# Reading a minibinder's interface with a DinB family protein

The target, a DinB family protein from Chloroflexota: MNSKSKRSKRQNIVLPGLSDVPEIGRWLWALQDTRERTFEELEGLSDEVLNWQPSPKESSIGALLYHIAYIEADWLFIEVLERPIPQEVEAQFGQGVRDDNGQLVQVGEQSLQANLNRLSQIRERLITVFQEMSLEEFRRPRSFEYYDVTPEWVLHHLMQHEAEHRSQIGAMRAKAGTETSRF

The starting design, a 91-residue minibinder: FSEEELEEIRDILRAMLEILIELLQDAMKNNSNNSDLIDQIKEPIKLIYRLLDFIENANGDEEEEREIRRLYARIRTQFAKVIREYRASQQ

Backbone model:
């Protein structure tokens, strides 16, 4: 062992186990970490900024949070579980993710806490489903007329999708801070 | 709708569907910095399948014709939007 290797030795970052199936646990951790960073981005956010639209054609931060929750529910039930979205879950959302013009659906003014609750309720269902899943099921493709996708790929997509929107939310929050009075 | 008008609508829907499926597969393969594009493309694909099924099972009454026109217009608008967003993502 040379002295350079010993001096530069670093601690391994140890991921907590979130499933008895390590492959699933690692992805669930990635989703959890991503969600925690989303919540950090929302700390101290007023309802005024939450519902602020930069222009009539741009979505508010609230609409983005609604969209993140809807996309997660849609992938979980339709693709992973191969079932329609349950009525009690669907009732939290309007029809579809986008309006007739392709713009994210505007959901009216809701509190930050209402948005966080929706996100958490859907995530709780997702975690339960995946914690009960075998590795074989995690990697078994679900077949549709237009593609095949695995639950493993779905978790990858949901993580990326949220992280990209979190960056968008951060930019919008900074912009709203310069254009709205908090005091 | 005449039989000819419905056949034209089905042909246009199938042509849009082929394009959208190709774009969806490309978007999923590239893992671009715009992951939301995957979901934007998926939505009109689902609407097209729904409308094709609706047309197949319709009896041709006035209420059904109004719904076909509404869904068809929505699909065409969303298709145009997807094409614009896809091209923007390639820059």
């Amino acid at each position: 062992m040379n002295s350079k290797s010993k001096r530069s030795k670093r601690q391994n970052i140890v991921l907590p186990g979130l499933s008895d199936v390590p492959e699933i646990g690692r992805w669930l951790w990635a989703l959890q970490d991503t969600r925690e960073r989303t919540f950090e981005e929302l700390e101290g956010l007023s309802d005024e900024v939450l519902n602020w639209q930069p222009s009539p054609k741009e979505s508010s931060i609230g609409a983005l949070l609604y969209h993140i929750a809807y996309i997660e529910a849609d992938w979980l039930f339709i693709e992973v579980l191969e079932r329609p979205i349950p009525q009690e879950v669907e009732a939290q959302f309007g029809q579809g993710v986008r309006d007739d013009n392709g713009q994210l659906v505007q959901v009216g003014e809701q509190s930050l806490q209402a948005n966080l609750n929706r996100l958490s309720q859907i995530r709780e269902r997702l975690i339960t489903v995946f914690q009960e899943m075998s590795l074989e099921e995690f990697r078994r493709p679900r077949s549709f007329e237009y593609y095949d996708v695995t639950p493993e790929w779905v978790l990858h997509h949901l993580m990326q999708h949220e992280a990209e929107h979190r960056s968008q939310i951060g930019a919008m929050r900074a912009k709203a801070g310069t254009e709205t009075s908090r005091f | 709708f005449s039989e000819e008008e419905l056949e034209e609508i089905r042909d246009i829907l199938r042509a849009m569907l082929e394009i959208l499926i190709e774009l969806l597969q490309d978007a999923m393969k590239n893992n671009s910095n715009n992951s939301d594009l995957i979901d934007q493309i998926k939505e009109p694909i689902k609407l097209i399948y729904r409308l094709l099924d609706f047309i197949e099972n319709a009896n041709g009454d006035e209420e059904e014709e109004r719904e076909i026109r509404r869904l068809y217009a929505r699909i065409r608008t969303q298709f145009a939007k997807v094409i614009r967003e896809y091209r923007a993502s390639q820059q």

The site combines a helical face with flanking loops. The target's helices present histidines (His67, His157, His161, His165), tryptophans (Trp75, Trp153) and acidic residues (Asp74, Glu79, Glu164). The binder lays helix 2 across this face, with helix 1 beside the target's Tyr146 and Tyr147, and helix 3 along its Arg98–Gly102 loop.

Nothing here has been measured: every structure and outcome is a computational prediction. Each variant adds one mutation to the working design, the best binder so far.

## Along the target's Arg98 loop

R74K changes binder Arg74, on helix 3, which rests against target Asp100 and forms a salt bridge with it. Against the working design, predicted binding is a tie. Lysine makes no consistent contact with the target, which suggests that the bridge contributes little. Arg74 stays.

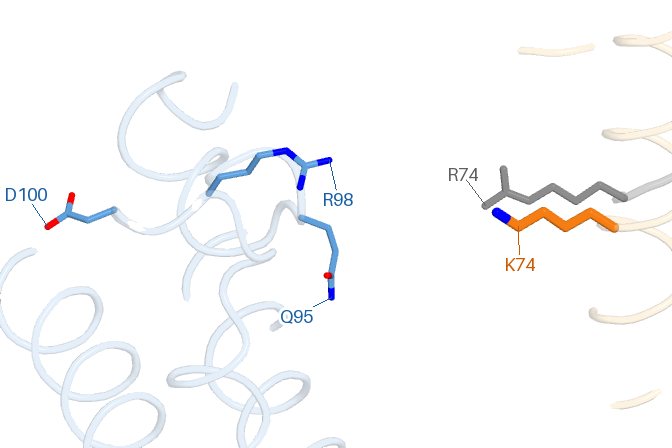
R74K beside target Gln95, Arg98 and Asp100, with the old side chain in gray, the new one in orange and the target's residues in blue. These views use one predicted model apiece and draw its polar contacts as dashes; the text follows the consensus of the predictions, so the two can differ.

E43Y replaces binder Glu43, a helix 2 residue with no lasting hold on the target. This mutation is predicted to strengthen binding. Tyrosine lies against target Val97 and Arg98, while binder Gln40 loses its packing with Arg98 and binder Arg74 its packing with Asp100. An aromatic ring can cover both a valine and the hydrocarbon stem of an arginine, and that added surface probably outweighs the losses. E43Y joins the working design.

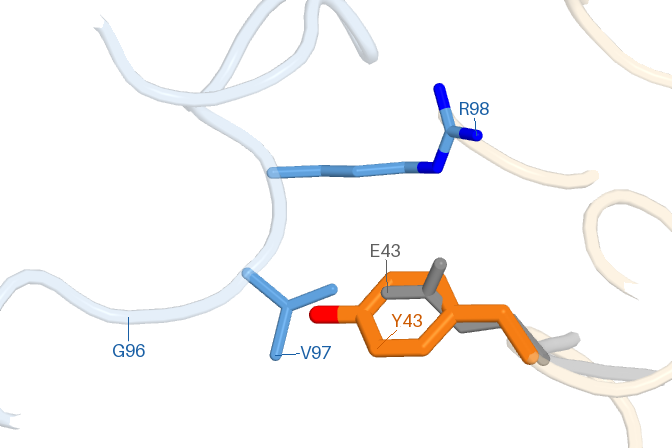
E43Y near target Gly96, Val97 and Arg98.

## Helix 2 on the helical face

D36E lengthens binder Asp36, which hydrogen-bonds to target His67, His161 and His165 and nestles against the latter two. For this variant, the predicted strength of binding holds steady. Glutamate keeps those hydrogen bonds, shifts its packing to His67 and His165, and forms a salt bridge with target Arg98. The histidines seem to accept a carboxylate at either length. Asp36 remains.

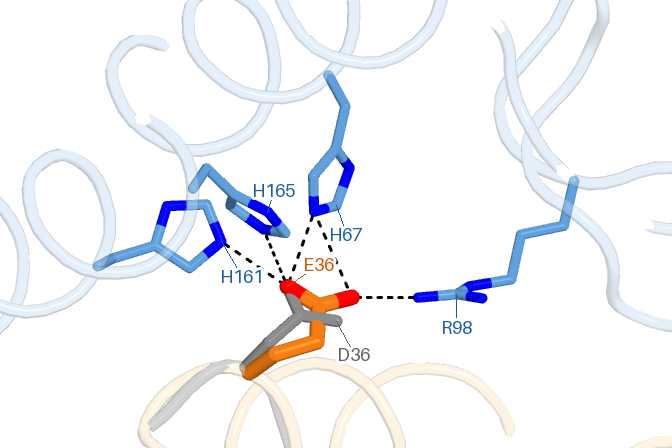
D36E among target His67, Arg98, His161 and His165.

S35K alters binder Ser35, which touches target Gln160 and hydrogen-bonds to Glu164 through both backbone and side chain. The computed comparison with the working design comes out even. Lysine keeps the backbone bond and leans on Gln160 and Glu164, but forms no salt bridge: placing opposite charges near each other does not guarantee that they pair. Ser35 is kept.

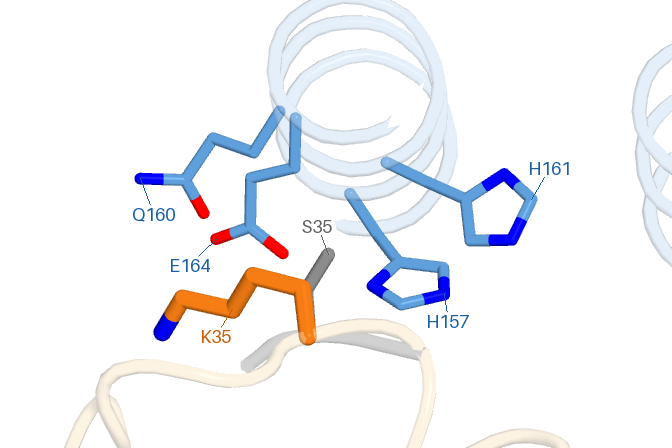
S35K with target His157, Gln160, His161 and Glu164.

I38N puts a polar amide in place of binder Ile38, which sits against target Trp75, Trp153 and His157. The change weakens modelled binding. Asparagine still touches His157 and gains a hydrogen bond to it, but loses the tryptophans. A hydrogen bond is probably poor compensation for hydrophobic contact with these large rings. Ile38 stays.

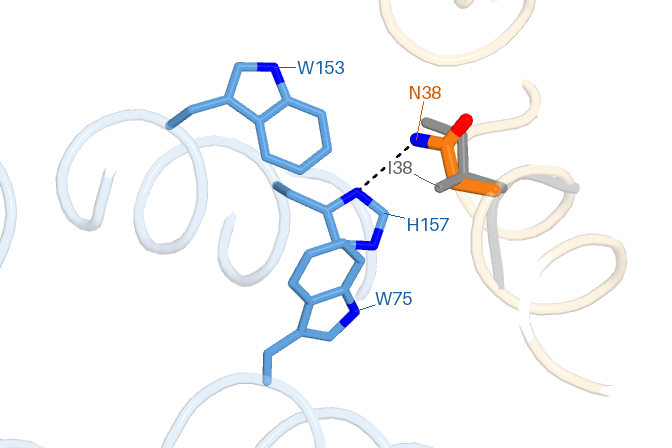
I38N beside target Trp75, Trp153 and His157.

## The target's Asp74 and Glu79

K46R changes binder Lys46, on helix 2, which forms a salt bridge with target Asp74. For this variant, the expected strength of binding grows. Arginine bridges to both Asp74 and Glu79, lies against target Ile78 and hydrogen-bonds to Tyr146. Its long side chain ends in a broad guanidinium group, which likely lets it serve several partners at once. K46R is carried forward alongside E43Y.

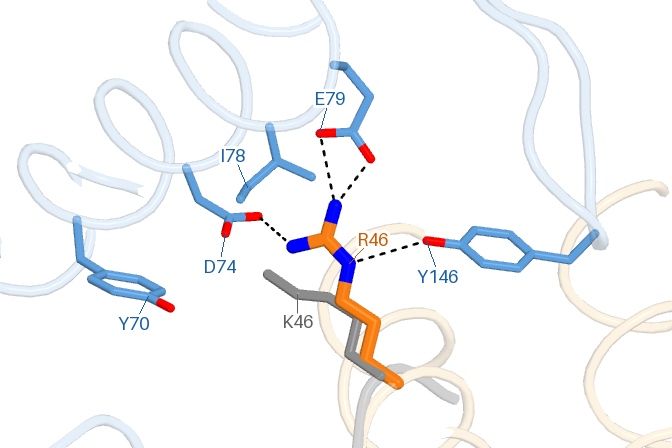
K46R with target Tyr70, Asp74, Ile78, Glu79 and Tyr146.

K42E reverses the charge of binder Lys42, which pairs with target Asp74 and Glu79 and rests on Trp75. In predicted binding, the working design has a large advantage. Glutamate touches target Tyr146 and hydrogen-bonds to it and Tyr147, but brings negative charge close to Asp74 and Glu79. Binder Gln25 also loses its hydrogen bond to the Tyr146 backbone, and binder Arg46 its contact with Ile78. Trading attraction for repulsion is the likely main cause. Lys42 is retained.

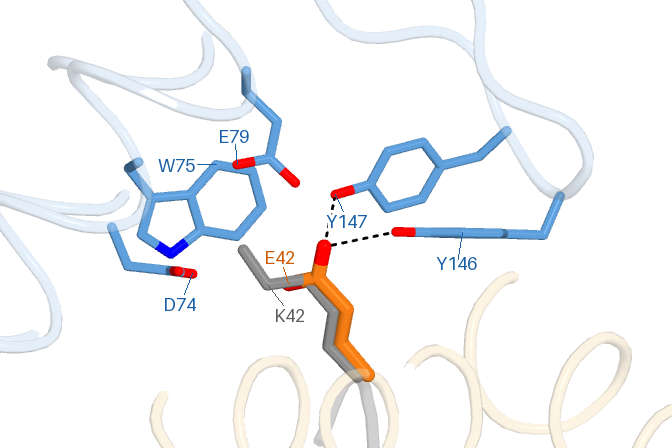
K42E among target Asp74, Trp75, Glu79, Tyr146 and Tyr147.

## Near the target's Glu164 and back along the loop

S35A removes the hydroxyl of binder Ser35, whose neighbors are target Gln160 and its hydrogen-bond partner Glu164. The mutation leaves predicted binding about where it was. Alanine touches Gln160 and His161 and keeps the backbone bond to Glu164, while the backbone of binder Ser32 gains a bond to Gln160. Serine, lysine and alanine all preserve the main-chain link to Glu164, which may explain why side-chain identity matters so little here. Ser35 stays.

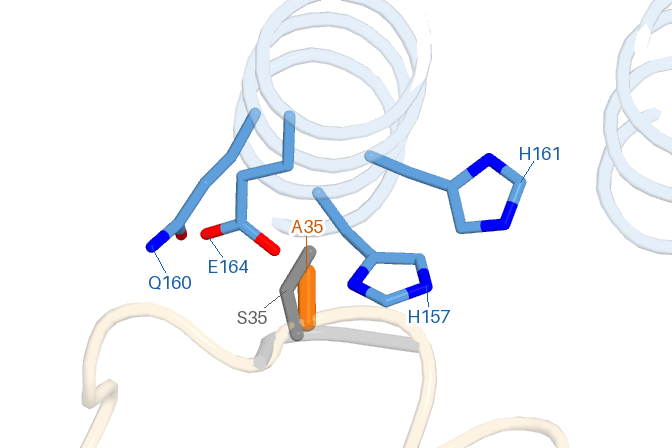
S35A near target His157, Gln160, His161 and Glu164.

Q40A trims binder Gln40, on helix 2, which now only grazes target Arg98. Computed binding persists at a similar strength. Alanine grazes Arg98 too, and binder Gln78 picks up a hydrogen bond to the backbone of target Asp99. There was apparently little to lose, and the mutation is not adopted.

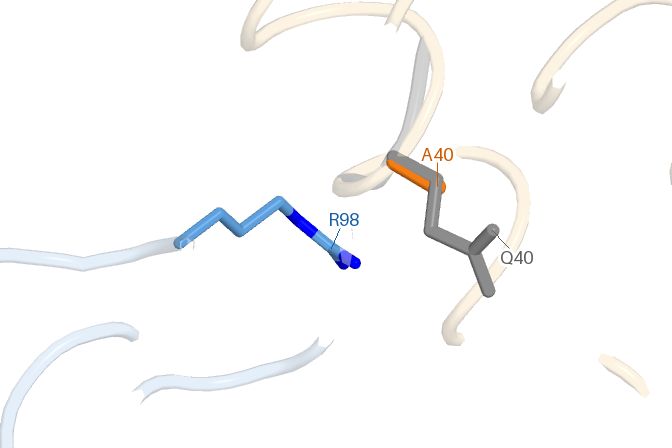
Q40A beside target Arg98.

T77I makes binder Thr77, which meets target Asn101 from helix 3, more hydrophobic. The prediction is a draw with the working design. Isoleucine meets the same asparagine, and binder Ser35 loses its contact with target Gln160. A polar loop residue probably offers little reward for extra hydrocarbon. Thr77 remains.

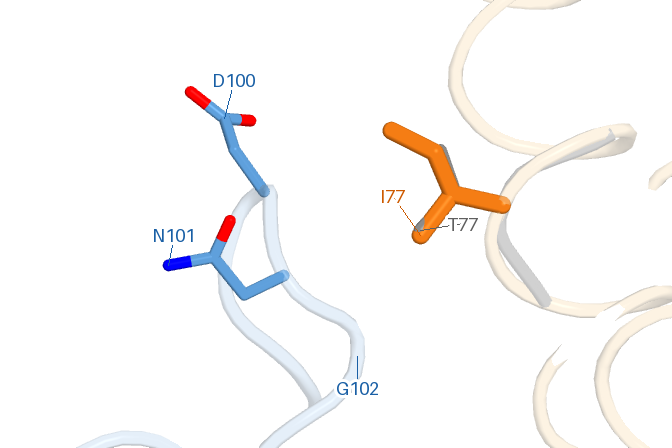
T77I alongside target Asp100, Asn101 and Gly102.

Q78L replaces the next binder residue, Gln78, which brushes target Arg98, Asp99 and Gly102. This substitution has no clear effect on modelled binding. Leucine skims only Gly102, and binder Ile38 regains contact with target Trp75. Neither side chain seems engaged enough to matter, so Gln78 is left in place.

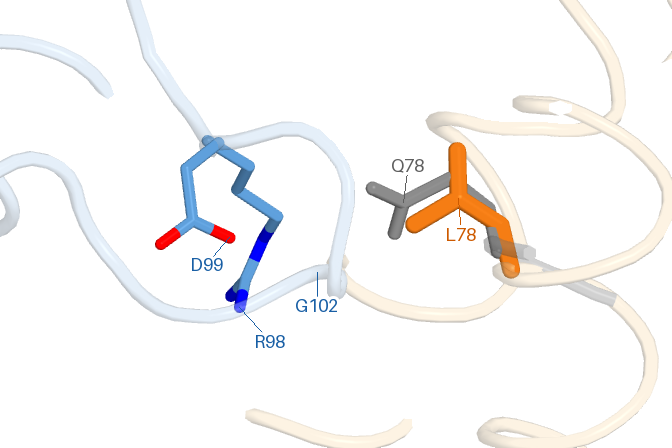
Q78L near target Arg98, Asp99 and Gly102.

N33A shortens Asn33, a binder loop residue in marginal contact with target Glu164. For this variant, expected binding strength is essentially unchanged. Alanine has no regular partner on the target, consistent with a position at the fringe of the interface. Asn33 stays.

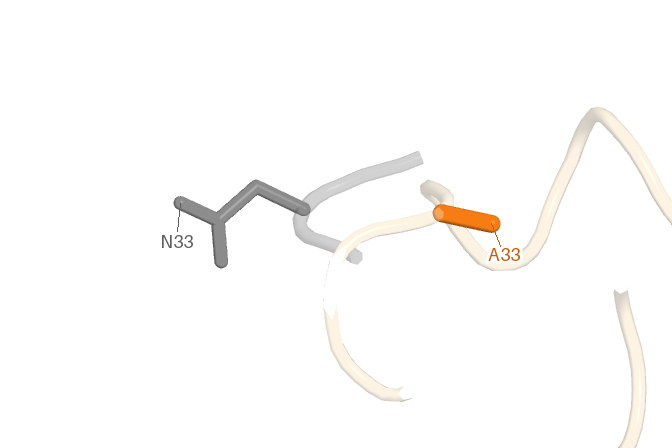
N33A, with the old binder laid onto the new pose and no target residue close enough to draw.

K81R changes binder Lys81, on helix 3, which touches target Gly102 and sits near the similarly charged Arg98. Neither this variant nor the working design has a predicted edge. Arginine keeps the Gly102 contact and adds a hydrogen bond to its backbone, while binder Lys42 gains contact with target Tyr147. The positive charge remains near Arg98, and the added contacts seem to be worth little. Lys81 is kept.

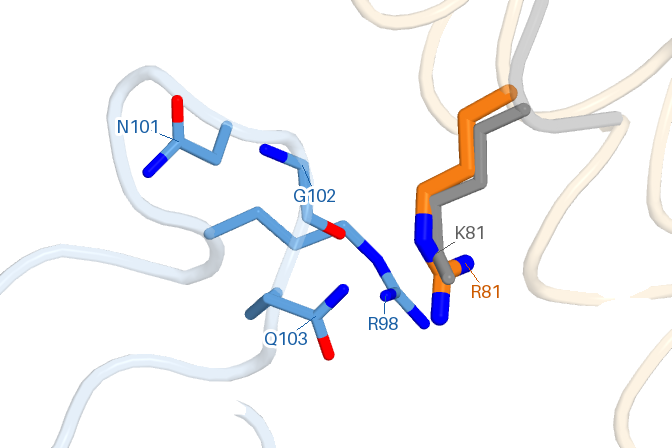
K81R with target Arg98, Asn101, Gly102 and Gln103.

R74K now returns in a design carrying Tyr43 and Arg46, where binder Arg74 hydrogen-bonds to the backbone of target Arg98 and Asp99 and bridges to Asp100. The mutation leaves computed binding much as it is. Lysine retains only the bond to the Arg98 backbone. The salt bridge looks dispensable in both backgrounds, perhaps because water competes well for charges on a loop. Arg74 again stays.

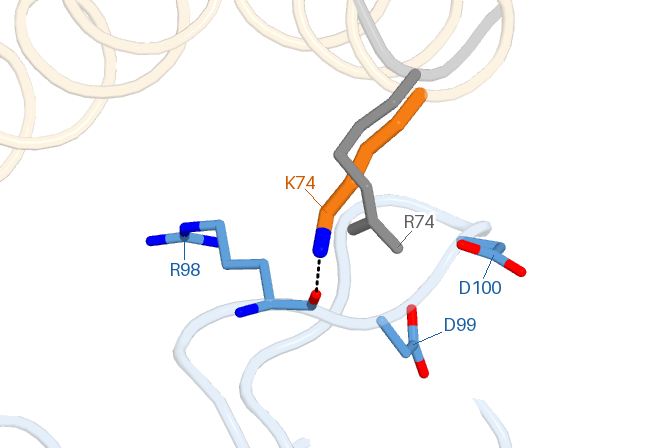
R74K beside target Arg98, Asp99 and Asp100.

## Around the target's Tyr146

I21Y enlarges binder Ile21, on helix 1, which rests against target Tyr146. For this variant, the predicted strength of binding falls. The new ring touches both Tyr146 and Tyr147, and elsewhere binder Ile38 reaches target Trp75 and binder Gln78 bonds to the Asp99 backbone. However, binder Ile45 loses its packing with Tyr146, Arg46 its hydrogen bond to Tyr146, and Tyr49 its packing with target Glu145. The extra bulk probably disturbs how this target loop fits against helix 2. Ile21 is retained.

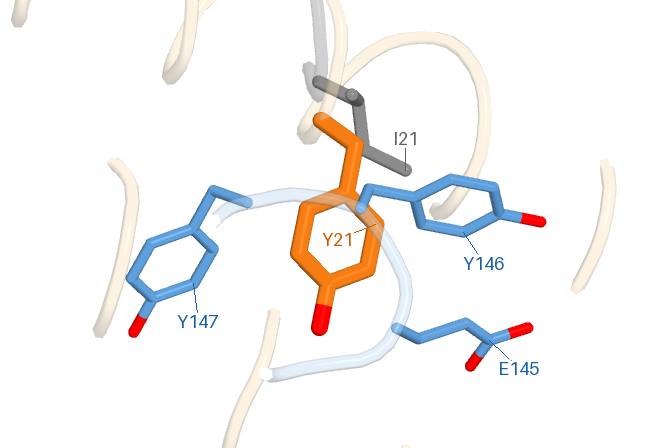
I21Y near target Glu145, Tyr146 and Tyr147.

R46H replaces binder Arg46, which bridges to target Asp74 and Glu79, touches Ile78 and hydrogen-bonds to Tyr146. The predicted advantage goes to the working design. Histidine lies against Tyr146 and still bonds to it, but the salt bridges and the Ile78 contact vanish. Shorter and mostly neutral, histidine appears to lack both the charge and the reach that this position rewards. Arg46 stays.

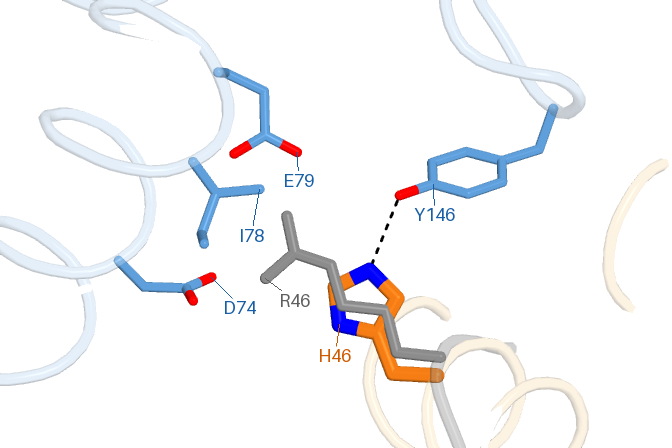
R46H with target Asp74, Ile78, Glu79 and Tyr146.

## The interface as a whole

The best design overall carries E43Y/K46R. It is predicted to bind better than the starting design, and its interface is modelled with confidence.

Its sequence: FSEEELEEIRDILRAMLEILIELLQDAMKNNSNNSDLIDQIKYPIRLIYRLLDFIENANGDEEEEREIRRLYARIRTQFAKVIREYRASQQ

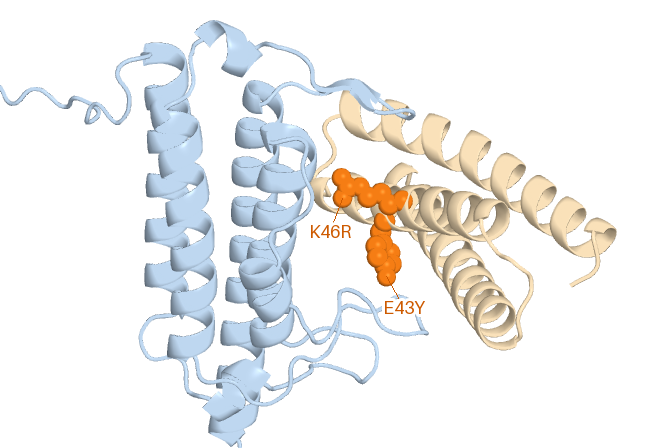
The final complex, with the target in pale blue, the binder in pale orange and the side chains that differ from the start as orange spheres.

The predictions favor a binder whose helix 2 carries the interface. Facing target Asp74 and Glu79, they favor positive charge: lysine at binder position 42, and arginine over lysine or histidine at 46. They also favor hydrophobic isoleucine at 38, against target Trp153 and His157, and tyrosine at 43, over target Val97 and Arg98. Either aspartate or glutamate at 36 suits the target's histidines. Binder Asp39 hydrogen-bonds to target Trp75 and His157, and binder Leu24, Met28, Ile45 and Tyr49 cover the region around target Tyr146 and Tyr147, although these positions are untested.

Binder positions 33, 35, 40, 74, 77, 78 and 81 tolerate the substitutions tried, with no clear predicted gain. The models argue most strongly against negative charge at 42, and also against a polar amide at 38, histidine at 46, and a bulky ring at 21, where isoleucine leaves its neighbors' contacts with target Tyr146 intact.